# Refining a minibinder against a Dielma fastidiosa acetyltransferase

The binder covers a mixed surface on its target, a putative acetyltransferase from Dielma fastidiosa. One target helix displays phenylalanines among charged side chains. On one side of it lies a second helix with further hydrophobic groups, and on the other a polar stretch of serine, histidine and lysine runs into a strand.

Target sequence: METKRLILRKFAQRDLFDFFEYASQSDVGINAGWKPHVKISESFEILKNFIASDEILGIEEKASHKLIGSVGLHLDERFRRGIASRELGYVLNHDYWGHGYMSEAVSAVLYVGFVNMHLEIITCGHYPKNDRSRKVIEKNGFKYEGLIRHHSRLYTGEIMDLCQYSITREEYIQKK

The starting design is an 80-residue minibinder that lays its first and third helices across this surface.

Starting sequence: DAEIILNKLKRKSKYIKKAMKELDMSEDIFKVVKQRVKDIRKSYKKLKKTESDKEVKKKVRELVDEFLDKAAKFLEENSQ

Modelled complex:
Amino acid sequence: METKRLILRKFAQRDLFDFFEYASQSDVGINAGWKPHVKISESFEILKNFIASDEILGIEEKASHKLIGSVGLHLDERFRRGIASRELGYVLNHDYWGHGYMSEAVSAVLYVGFVNMHLEIITCGHYPKNDRSRKVIEKNGFKYEGLIRHHSRLYTGEIMDLCQYSITREEYIQKK
Amino acid sequence: DAEIILNKLKRKSKYIKKAMKELDMSEDIFKVVKQRVKDIRKSYKKLKKTESDKEVKKKVRELVDEFLDKAAKFLEENSQ
């Protein structure tokens, strides 16, 4: 799948080094709840899962042929029954922040979710202080649902609340 | 642009060296990696003289992808 500047595609083994680059950045994975990779073997294992997965896409920048992040629609069965639902998650290489890349990728994935996968709702959340993620979520038309208290524990031991959002299929179609 | 791809390859080779160091690989392997990167840049310079920008970018992408696939497989096989 292509956007103006991006190719959203399956991960490949050759992505290892670009993946390790952003997975090792101290401020990338923590906002998605995982520890920065220190050893490339950590990246090997996660990349194998991404290659095998049908839930996650790599974000390639067309101009450089570089993998700069990931975006996915993950199975989420906790609160909805009989509803086609997925949770949006994403990360971006720190050096590529501030250029609208993540919003561009999320917009394309919403199309995939609602049009190709026939999802009825997509959810997404961010940690309270993650203003960059909040702006991406809001720009793409998500509606705030509330704060989930004590949602997760970070690898540092810190307990995090989650600001939860969603967008329905009807809301997505009406914006078009 | 092929030049952008090759500049990013230099940064990627840094992470390849880091991974090889973590696995206690010999410096001879570092020389092989360095030489392959130089060979790709040589191929680029030749292609640029005779091919369209579109064809140069396509061929450079293929060379870089082949190199990175081999490097990733080599590291995986030697990391158990």

All structures and binding effects described here are computed, and none has been measured. Each round makes one mutation in the parent, meaning the best design so far, and compares the variant with it.

## The central target helix and its surroundings

Round 1 makes L68F in binder helix 3, where the leucine rests against target R14 and F17. Per the model, L68F probably impairs recognition of the target severely. The variant has no reliable predicted placement, so its contacts cannot be read. A plausible explanation is that the space suits a leucine but cannot take a larger, rigid ring. The parent keeps L68.

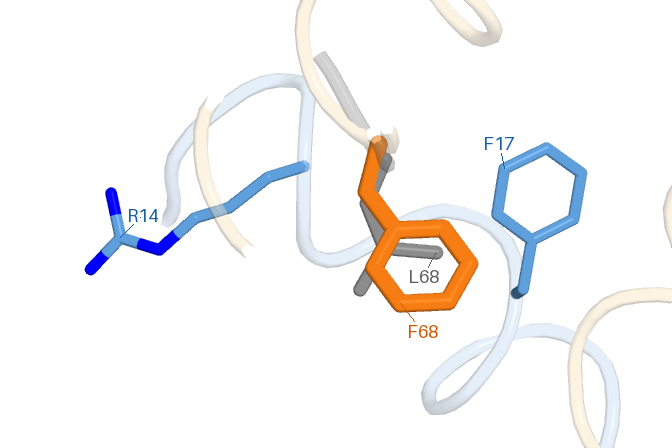
L68F is shown beside target R14 and F17, with the old side chain in gray, the new one in orange and target residues in blue. Dashes in these pictures mark polar contacts in a single prediction; the text follows the consensus of the predictions, so the two can differ.

Round 2 moves to the binder's N-terminus with D1E. The aspartate sits in a loop and only grazes target A63. From what the model says, D1E likely has no appreciable effect on binding. The glutamate grazes A63 too, and elsewhere the salt bridge from binder R11 to target E21 drops out without evident cost. Lengthening a peripheral side chain while keeping its charge presumably changes little, and the mutation is not adopted.

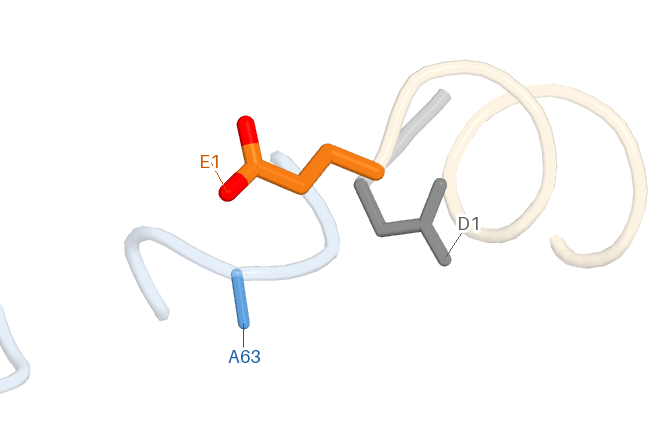
D1E is shown near target A63.

Round 3 makes A71G in helix 3, where the alanine's methyl group lies against target F17. When binding is modelled for this variant, the result is a loss relative to the parent. Glycine hardly reaches F17, and binder E22 also loses its hydrogen bond to the backbone of target I40. The methyl probably fills useful space beside the ring, and glycine's flexibility may loosen the helix as well. A71 stays.

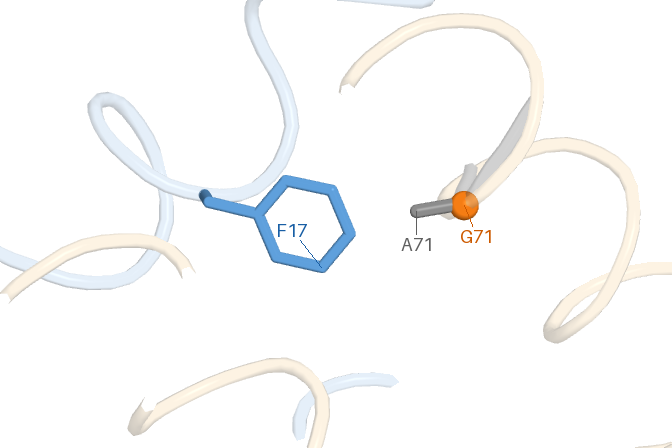
A71G is shown next to target F17.

Round 4 makes Y15R in binder helix 1, where the tyrosine lies across target F20 and E21. The model indicates that Y15R probably does great harm to recognition. No dependable bound arrangement emerges. Arginine might seem a natural partner for E21, but it is probably a poor substitute for a broad aromatic face against F20. The mutation is discarded.

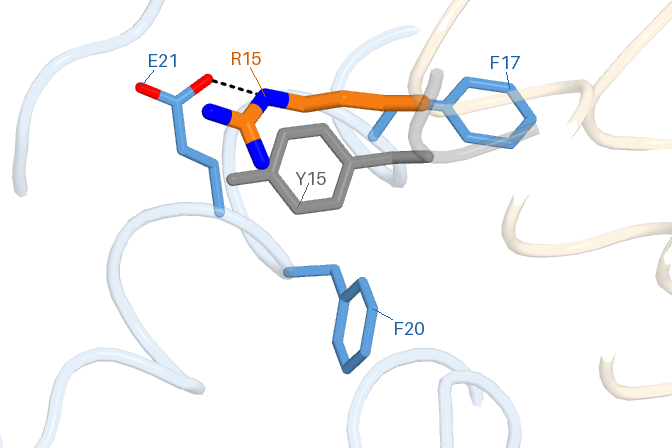
Y15R is shown with target F17, F20 and E21.

Round 5 tries Y15D, replacing the same tyrosine over target F20 and E21 with a short acidic side chain. By the model's account, Y15D likely diminishes binding sharply, and again the binder cannot be placed with confidence. Repulsion from E21 could contribute, but since both charges fare badly here, the simpler inference is that the position needs the ring's packing. The parent retains Y15.

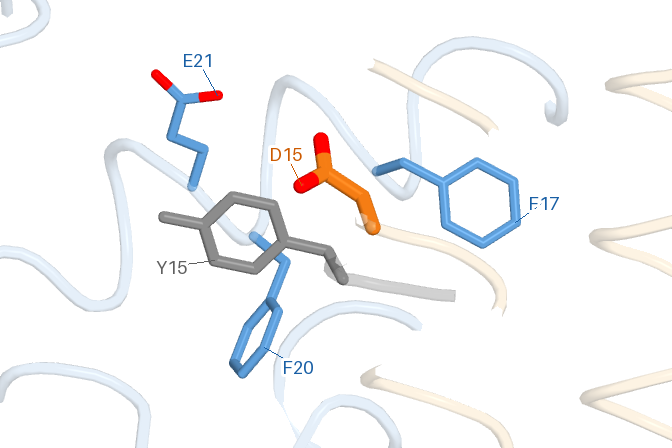
Y15D is shown with target F17, F20 and E21.

Round 6 makes K73N in helix 3, where the lysine leans on target Q13. Predicted binding for this variant is on a par with the parent. The asparagine forms a hydrogen bond to Q13 in place of the packing contact. Polar groups can also bond with water, which may be why the exchange brings no net benefit. The starting design remains the parent.

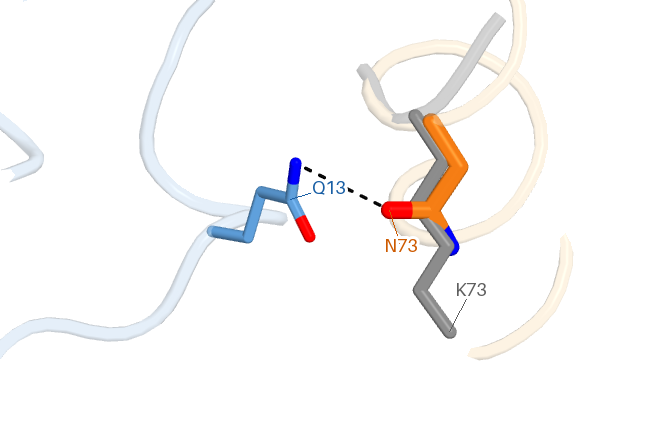
K73N is shown beside target Q13.

## Around target D18 and the stretch from S64 to K66

Round 7 makes K12R in helix 1. The lysine lies against target D18 and forms a salt bridge with it. Per the model, K12R probably enhances recognition of the target greatly. Arginine keeps both interactions with D18 and adds a hydrogen bond to the backbone of target H65, although it also approaches the like charge of target K66. Its guanidinium group can donate hydrogen bonds in several directions, which probably lets it link two separate parts of the target. Elsewhere, binder R11 is no longer close to K66, and binder L75 loses its contact with target F44. The K12R variant becomes the parent.

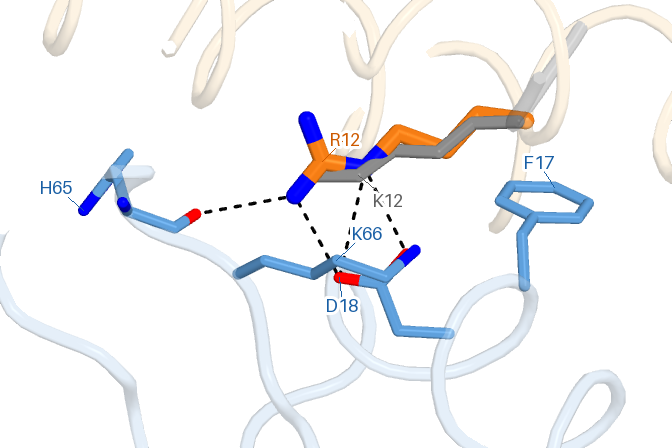
K12R is shown among target F17, D18, H65 and K66.

Round 8 makes R61I in helix 3, where the arginine rests on target H65. From what the model says, R61I likely diminishes binding. Isoleucine still touches H65, while packing between binder Y15 and target F17 is lost. The local contacts do not explain the drop, though a long, flexible, polar side chain may suit the histidine better than a short, branched hydrocarbon. R61 is kept.

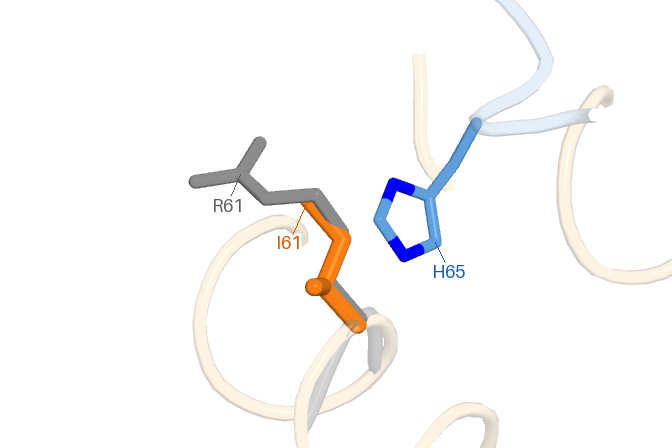
R61I is shown against target H65.

Round 9 makes I4A near the start of helix 1, where the isoleucine sits against target S64. The computed result for binding is a large loss relative to the parent. Alanine still contacts S64, so the pattern of contacts alone does not account for so large an effect. The smaller side chain probably buries much less surface, even while touching the same partner. The parent keeps I4.

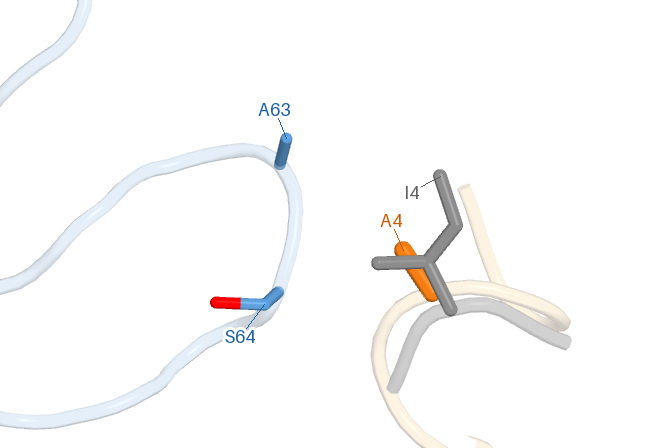
I4A is shown with target A63 and S64.

Round 10 makes K8D, one turn further along helix 1. The lysine lies along target S64 and K66, despite sharing the latter's charge, and donates a hydrogen bond to target Y96. According to the model, K8D probably impairs recognition. Aspartate gains a salt bridge to K66 but gives up the packing and the bond to Y96. Binder R12 now rests against K66 with their charges no longer close, and binder Y15 loses its packing against target F17. The lysine's reach appears to be worth more than the new charge pair, and K8 stays.

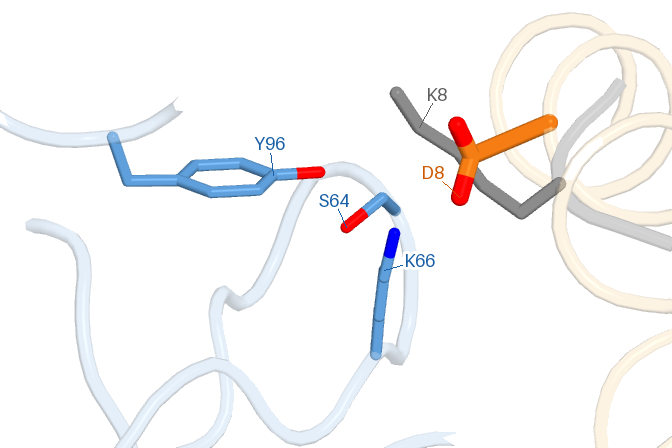
K8D is shown with target S64, K66 and Y96.

Round 11 makes I5S in helix 1, where the isoleucine covers target S64 and H65. The model suggests that I5S likely weakens binding a great deal, and it offers no trustworthy structure for the complex. Serine is small and polar, so it probably cannot supply the same close fit. As at binder position 4, polar target residues seem to provide a useful surface for a bulky hydrophobic side chain. I5 is retained.

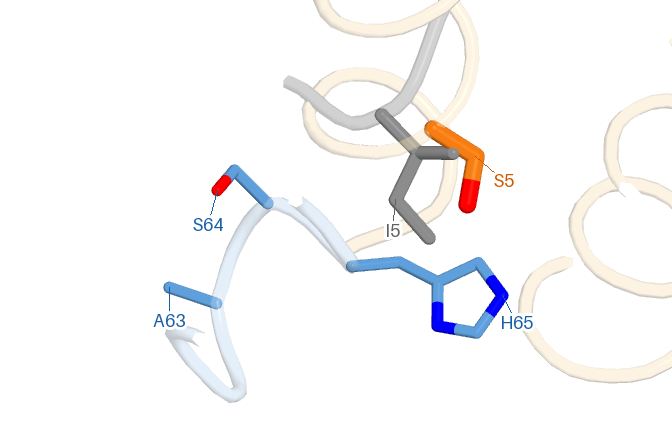
I5S is shown with target A63, S64 and H65, with the variant laid onto the earlier design's pose.

## The hydrophobic surface at target I40 and F17

Round 12 makes A19G in helix 1, where the alanine contacts target I40. When binding is modelled for this variant, the result is a gain over the parent. Glycine itself only brushes I40, but neighboring binder K18 now settles against I40 and forms a hydrogen bond to the backbone of target V38. Further off, binder R12 loses its packing against target D18 while keeping the salt bridge, and binder R11 replaces it near the charge of target K66.

Removing the methyl may let this part of the helix sit closer, so that K18 can engage. The same substitution lowers predicted binding at position 71, which shows how much the surroundings matter. A19G joins K12R in the parent.

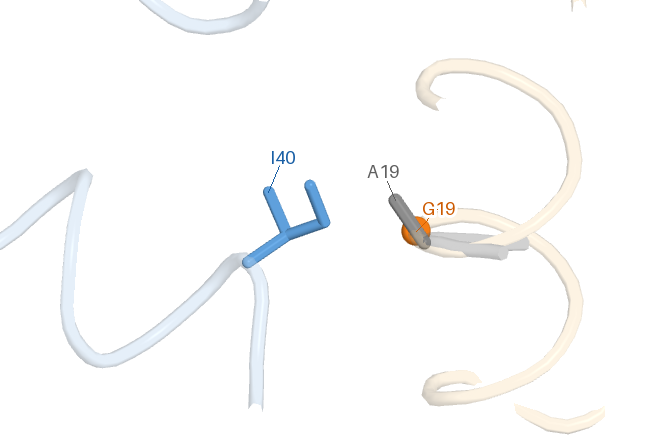
A19G is shown beside target I40.

Round 13 makes I16N in helix 1, where the isoleucine presses against target F17. Per the model, I16N probably impairs recognition severely. The binder adopts a different pose, in which the asparagine has no consistent partner on the target. A polar amide is a poor match for a phenyl ring, and the shift suggests that the hydrophobic contact helps to position the whole binder. I16 stays.

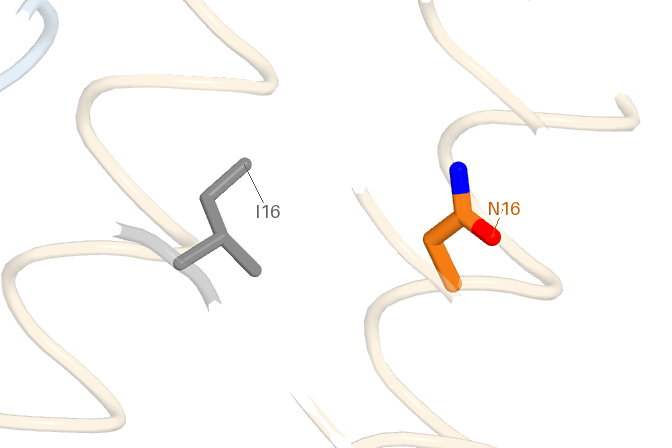
I16N is shown with the old binder laid onto the new pose, and no target residue is near enough to be drawn.

## The target backbone from K62 to H65

Round 14 makes R12K, restoring the original lysine with G19 now present. In the parent, the arginine touches target F17, forms a salt bridge with target D18 and bonds to the backbone of target H65. From what the model says, R12K likely diminishes binding. Lysine lies against D18 and keeps the salt bridge, but loses the F17 and H65 contacts.

Other contacts shift too. Binder K57 and D69 gain hydrogen bonds to the target backbone at K62 and R14, respectively, and binder L68 gains packing against F17. Binder K8 loses its packing against target K66, as does binder E76 against target F44. Arginine is thus preferred with either alanine or glycine at position 19, which supports the idea that its link between D18 and H65 matters. The parent keeps R12.

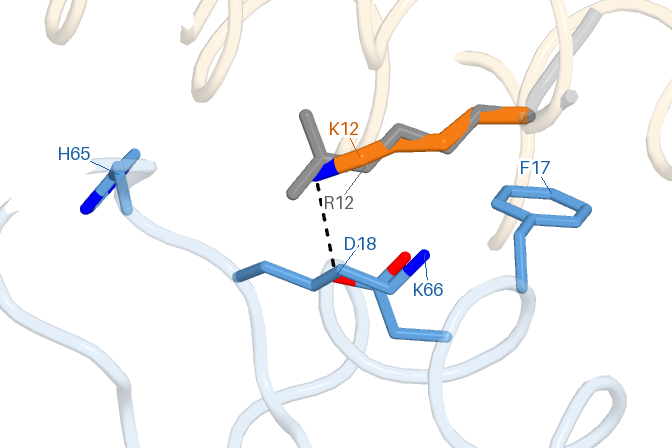
R12K is shown among target F17, D18, H65 and K66.

Round 15 makes K57R in helix 3, where the lysine has only glancing contact with target K62 and A63. The predicted result for binding is parity with the parent. Arginine forms hydrogen bonds to the backbone of both residues, but at the edge of the interface, competition from water and the cost of ordering a long side chain may cancel their value. The mutation is not carried forward.

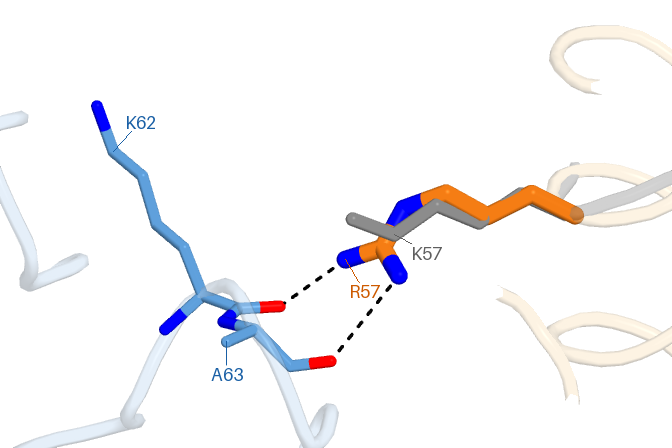
K57R is shown near target K62 and A63.

## The interface as a whole

The best design carries K12R and A19G. It is predicted to bind far better than the starting design, and its interface is modelled with confidence.

Final sequence: DAEIILNKLKRRSKYIKKGMKELDMSEDIFKVVKQRVKDIRKSYKKLKKTESDKEVKKKVRELVDEFLDKAAKFLEENSQ

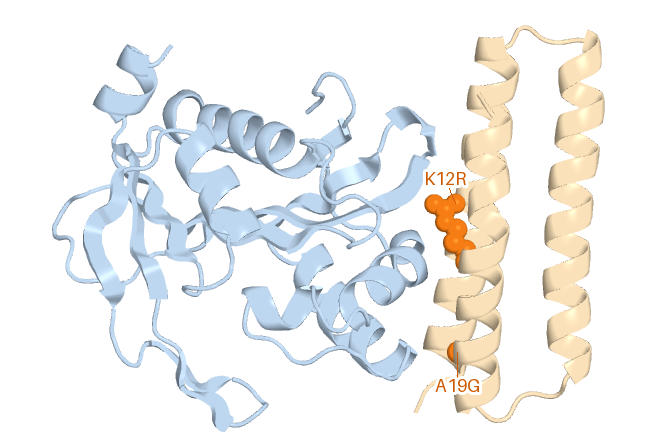
The final complex is shown with the target in pale blue, the binder in pale orange and the changes from the start, K12R and A19G, as orange spheres.

The predictions favor a binder whose first helix carries much of the interface. They call for bulky hydrophobic side chains at binder positions 4 and 5, over target S64 and H65, and at position 16, against target F17. Position 15 does best with its aromatic ring beside target F20. Long basic side chains supply the polar links, with lysine at position 8 reaching target Y96 and arginine at position 12 joining target D18 to the H65 backbone. At position 19, glycine is preferred to alanine, apparently because it lets binder K18 reach target V38 and I40.

On binder helix 3, the predictions favor keeping R61 against target H65, L68 beside target R14 and A71 against target F17. Binder R11, E22, D65 and E76 also make polar contacts, but their importance is untested. The substitutions tried at positions 1, 57 and 73 make little predicted difference, even where they add hydrogen bonds.

The predictions argue against shrinking I4 or A71, putting polar or charged groups in place of I5, Y15 or I16, enlarging L68 to a ring, and trading the reach of K8 or R61 for a shorter side chain. On this target, they favor preserving the binder's close packing while adding hydrogen bonds to the target backbone right beside it.